# Side chains at a minibinder interface with Importin-8

The starting design is a 68-residue minibinder with three helices, and the prediction cannot place it reliably on its target, the importin N-terminal domain of human Importin-8. Every structure here is computed, and every verdict on binding comes from those predicted complexes, with nothing measured.

Target sequence: AENELNQSYKIINFAPSLLRIIVSDHVEFPVRQAAAIYLKNMVTQYWPDREPPPGEAIFPFNIHENDRQQIRDNIVEGIIR

Starting binder sequence: MDEALEKIVEIAREMKRRRGINYSREEARAIAKIAVKILAVAFGIESLEEAARLFRRQFRRLLRVVEE

The two are predicted to dock like this:
């Protein structure tokens, strides 16, 4: 696993970059799979608008609305490509 | 649940075959499992069956756009 990338989820446009990797025929399958897993984890953790845990003021990060729309628009192509 | 996933896998393999990409069934299934979970969250779908229906609908639209 590529644990060094665990802080990248906060960067605007990172999810679209993962999508580009997933659909790239020139990228090796294990790398494409790792990108897909990372995107899934990012979406499952940071997409929902959840209340912060008890004792926390606010949740510090959610996926930006623009990135959310790009994920919706492109994830089906990422599967079939 | 597995039936819906298998339909998604078959659609994905067909599209990749048309583009000259020949992934194994296991590789296609691995990506499809991941993508279905992303679809479920992104579209607010609570069942895998609904995710498979959405995927099939979007696949038909994408197939038209890409091939034309």

Each round mutates the parent sequence, meaning the best design so far, and is judged against it. All mutations are in the binder, and target residues are labelled as such.

## Helix 1, helix 2 and the loop between them

Round 1 is I34V/A42Q, which, according to the structural model, decreases binding to the target. Both sites are in helix 2: one loses a methyl group, and the other trades a small side chain for a longer, polar one. Neither parent nor variant docks convincingly, so contacts cannot explain the loss. The parent stays.

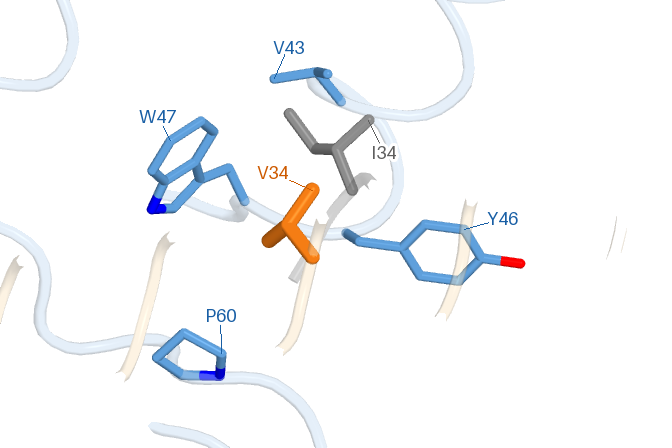
I34V near target V43, Y46, W47 and P60, with the old binder laid onto the new pose, the old side chain gray, the new one orange and target residues blue. Dashes in these pictures mark polar contacts in a single prediction; the text goes by what most predictions agree on, which may be fewer bonds.

Round 2 is K16E, and what it does to predicted binding is reduce it. This reverses a charge on helix 1, but the placement is still uncertain, so no target partner can be assigned. K16 is kept.

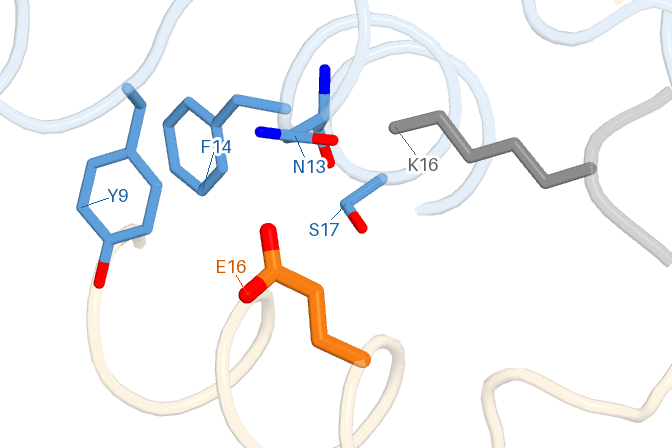
K16E with target Y9, N13, F14 and S17, the old binder overlaid on the new pose.

In round 3, the R19K/V41P variant underperforms the parent sequence in predicted binding. Lysine preserves the positive charge in helix 1, while proline removes a backbone hydrogen-bond donor and could distort helix 2. That is only a guess, given two mutations and no dependable pose. Both are dropped.

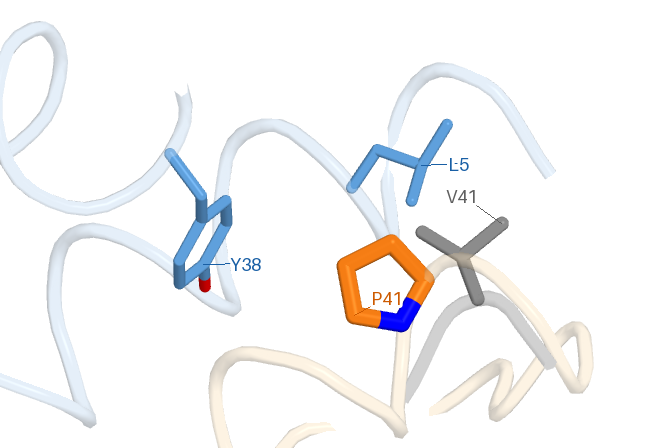
V41P with target L5 and Y38, the old binder overlaid on the new pose.

Bearing Y23N/I31Y/V41F in round 4, the binder is predicted to bind less strongly. The loop loses an aromatic ring and helix 2 gains two. The complex remains too uncertain to say which change matters, and the parent is unchanged.

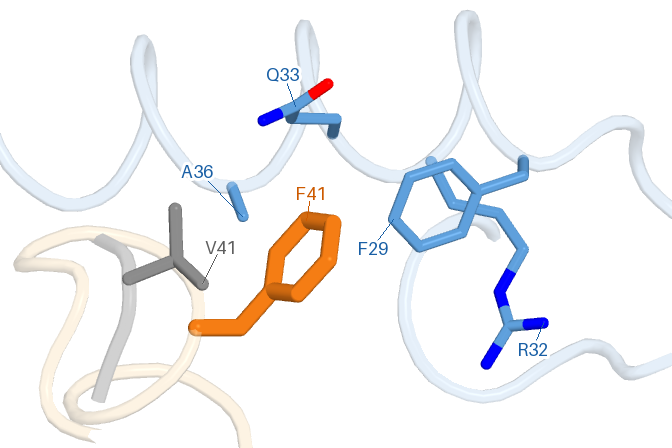
V41F with target F29, R32, Q33 and A36, the old binder overlaid on the new pose.

After R19N/Y23E in round 5, the predicted affinity is about the same. Helix 1 loses a positive charge and the loop gains a negative one, still without a well-defined binding mode. The starting design remains the parent.

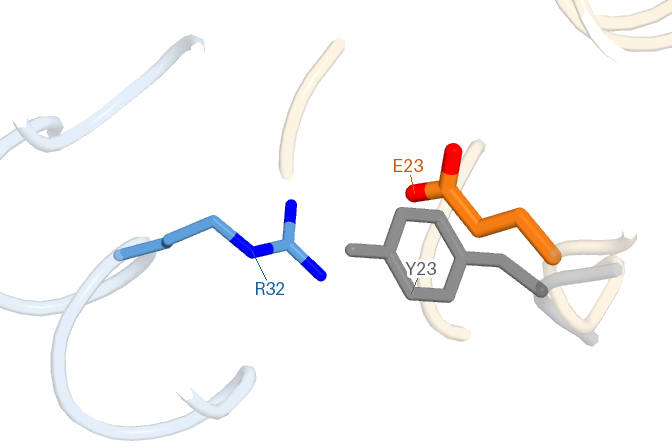
Y23E shown with target R32.

## Helix 2 and its neighbours along the target surface

Round 6 is K37E, and according to the structural model it increases binding. The binder now has a credible pose, in which E37 on helix 2 lies against target K40 and forms a salt bridge with it. In this arrangement the original lysine would face another lysine, so the likely explanation is that repulsion has become attraction. As the only mutation, K37E gets the credit, and it joins the parent sequence.

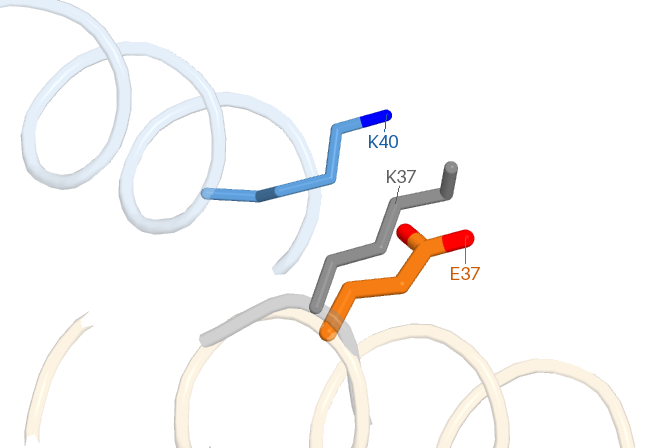
K37E shown with target K40.

Round 7 is Y23E/L39Y, and its effect on predicted binding is to improve it. In the loop, Y23 only grazes target R32, whereas E23 makes a salt bridge to it. On helix 2, binder L39 just reaches target I75 and V76, while the larger tyrosine rests against that valine. Binder I31 also settles onto target R32 and Q33. There are apparent costs: binder K16 loses a hydrogen bond to the backbone of target R81 and ends up near the like charge of target R32.

Both mutations carry forward, and their contributions cannot be separated. Y23E brought no net gain in round 5, but there it came with R19N and without E37, so its value may depend on the rest of the interface.

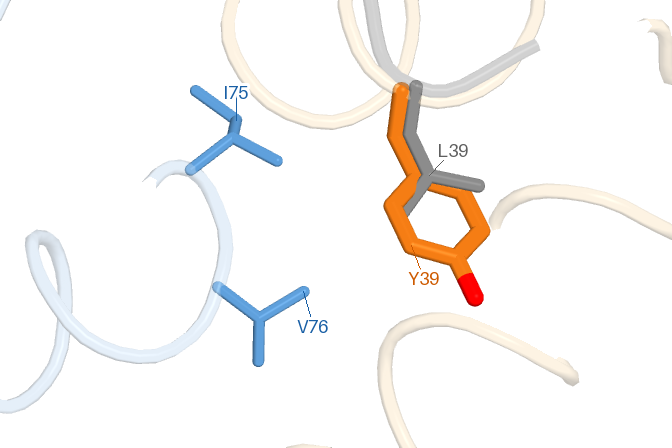
L39Y shown with target I75 and V76.

In round 8, R19H/V41F/A42M falls far below the parent sequence in predicted binding. In the parent, R19 forms a salt bridge with target D25 and leans on target R81. Binder V41 sits against target V43 and W47, and binder A42 meets the same tryptophan. The variant has no reliable pose. Histidine is shorter than arginine and mostly neutral, and the two bulkier side chains may crowd the tryptophan, so any of the three could be responsible. None is kept.

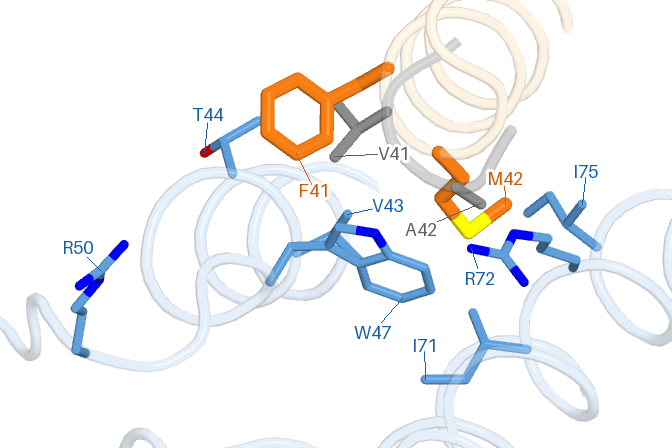
A42M and V41F shown with target V43, T44, W47, R50, I71, R72 and I75.

## The nonpolar surface and its rim

With A30R/F59L in round 9, the binder is expected to bind more strongly. Position 30 on helix 2 contacts target F29 as either alanine or arginine. On helix 3, F59 covers target V76, I79 and I80, and leucine keeps the contacts with target V76 and I80. Binder A35 also loses its contact with target I79, and binder L62 its contact with target I80. Since the contacts get sparser, they do not explain the gain. Both mutations enter the parent.

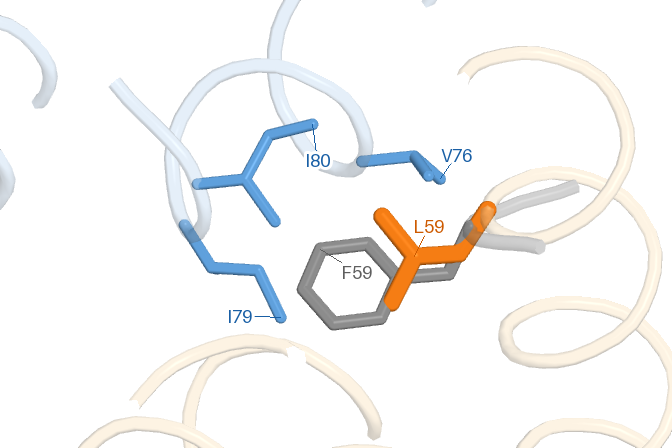
F59L shown with target V76, I79 and I80.

After K7R/I11L/E68Q in round 10, the computed affinity is higher. Position 7 in helix 1 and position 68 at the C-terminus have no consistent target contact before or after, and L11 lacks even the light touch that I11 has on target I80. An effect on the binder's own helices or overall charge is possible, but the interface offers no explanation. All three are carried forward.

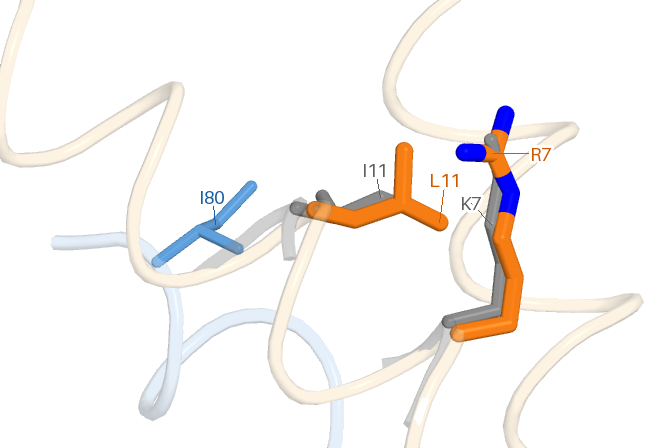
I11L and K7R shown with target I80.

Round 11 is I38K, which the structural model says decreases binding sharply. In the parent, I38 projects from helix 2 into a patch formed by target L39, K40, V43 and I75. With lysine there, the binder can no longer be placed with confidence. Burying a charge among nonpolar side chains is costly, and the neighbouring target lysine probably adds repulsion. I38 stays.

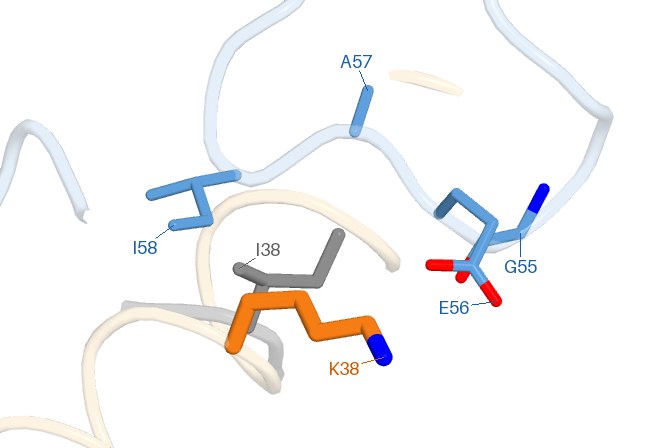
I38K with target G55, E56, A57 and I58, the old binder overlaid on the new pose.

Round 12 is L11M/L63I, and what it does to modelled binding is improve it slightly. The longer methionine brushes target I80, where L11 has no steady contact. Position 63 on helix 3 skims the same target residue before and after. This looks like a small adjustment of fit at the rim, and the pair goes into the parent sequence.

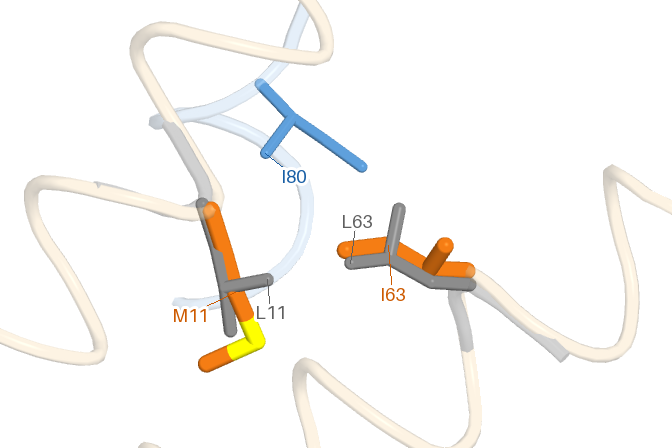
L63I and L11M shown with target I80.

## Helix 3 against target V76, I79 and I80

In round 13, the L59F variant underperforms the parent in predicted binding by a wide margin. In the current parent, L59 contacts target V76, I79 and I80, and phenylalanine reaches the same residues. The differences lie elsewhere. Binder A12 comes off target I79, binder F55 comes off target I75, and binder R19 loses its hydrogen bond to the backbone of target R81 and sits near that arginine's positive charge. New contacts form between binder K16 and target R81, and between binder I31 and target Q33.

A reasonable inference is that the larger, rigid ring shifts how the binder seats. This reversion isolates position 59 and supports leucine in the present background, though it says nothing about A30R alone. L59 is retained.

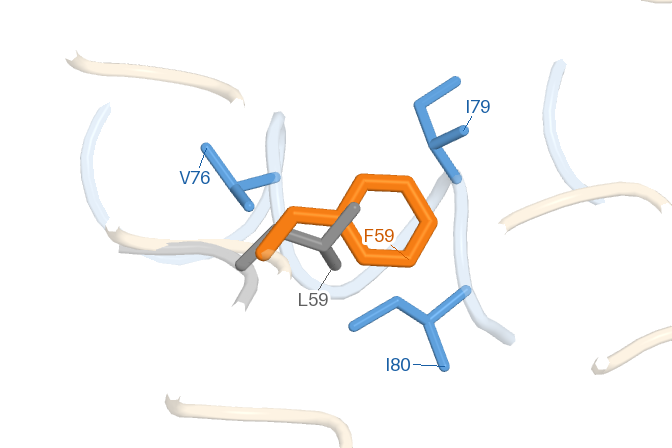
L59F shown with target V76, I79 and I80.

Bearing F55K/Q58E in round 14, the binder is predicted to bind far less strongly. F55 lies across target I75, V76 and I79, which lysine hardly reaches, while position 58 stays against target V76 either way. Elsewhere, binder K16 loses its salt bridge with target D25, and binder A12 and A35 lose contact with target I79 and I75, respectively. New packing of binder I31, Y39 and I63 on target Q33, I75 and I80, in that order, does not compensate. Losing the aromatic cover on a hydrophobic patch is the likelier cause, although Q58E cannot be cleared. The parent stands.

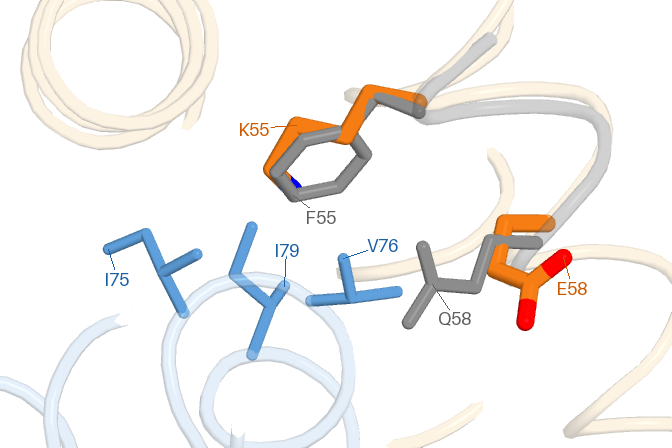
F55K and Q58E shown with target I75, V76 and I79.

After A42V/F55Q/L59F in round 15, the predicted affinity is much lower. In the parent, A42 fits against target W47 while its backbone hydrogen-bonds to target R72, and binder F55 and L59 together cover target I75, V76, I79 and I80. The variant has no trustworthy pose. L59F was damaging alone, so this result cannot tell us how much the branched valine or the polar glutamine adds. All three are discarded.

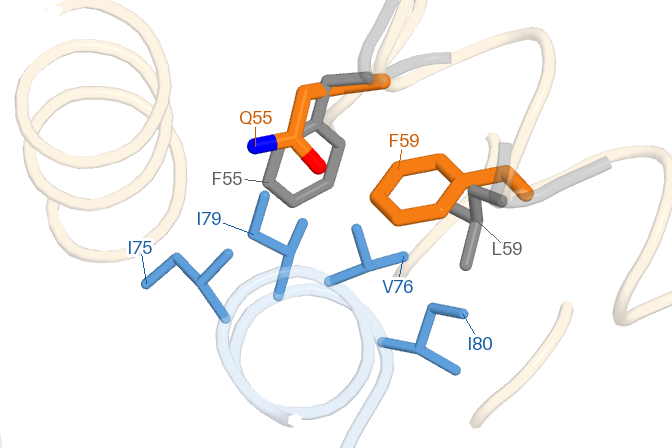
L59F and F55Q shown with target I75, V76, I79 and I80.

## The whole interface

The best design overall is the round 12 variant, which differs from the start by K7R/I11M/Y23E/A30R/K37E/L39Y/F59L/L63I/E68Q. Its predicted binding is far better than that of the starting design, and its interface is modelled with confidence.

Final binder sequence: MDEALERIVEMAREMKRRRGINESREEARRIAKIAVEIYAVAFGIESLEEAARLFRRQLRRLIRVVEQ

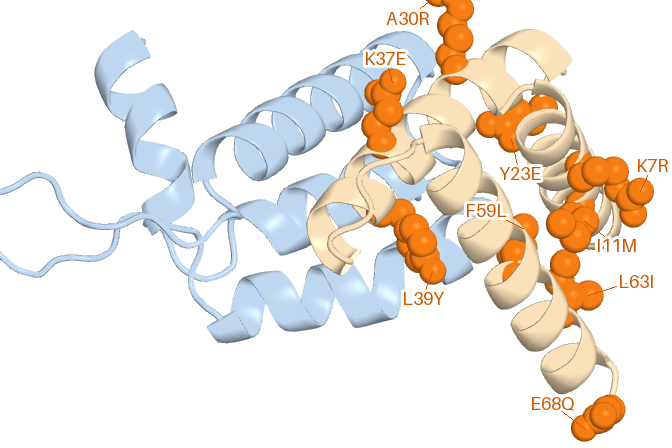
The whole final complex, with the target pale blue, the binder pale orange and the side chains that differ from the start as orange spheres.

Against this target, the predictions favor a closely fitted hydrophobic centre bordered by complementary charges. On helix 2, that means an aliphatic side chain at position 38 against target L39, K40 and I75, supported by binder I31 on target I22, F29 and R32, and binder Y39 on target V76. On helix 3, it means phenylalanine at 55 and leucine at 59 over the patch of target I75, V76, I79 and I80. Binder V41 and A42 stay compact beside target W47; variants enlarging them fared worse, though always alongside other mutations.

Among the charges, the clearest preference is for glutamate at binder position 37, opposite target K40. The best model also pairs binder E23 with target R32, and binder K16 and R19 with target D25, with R19 hydrogen-bonding to the backbone of target I80 and R81.

The predictions argue against lysine at binder position 37 or 38, glutamate at 16 and phenylalanine at 59. With less certainty, because these mutations were never tested alone, they also argue against a polar or charged side chain at 55.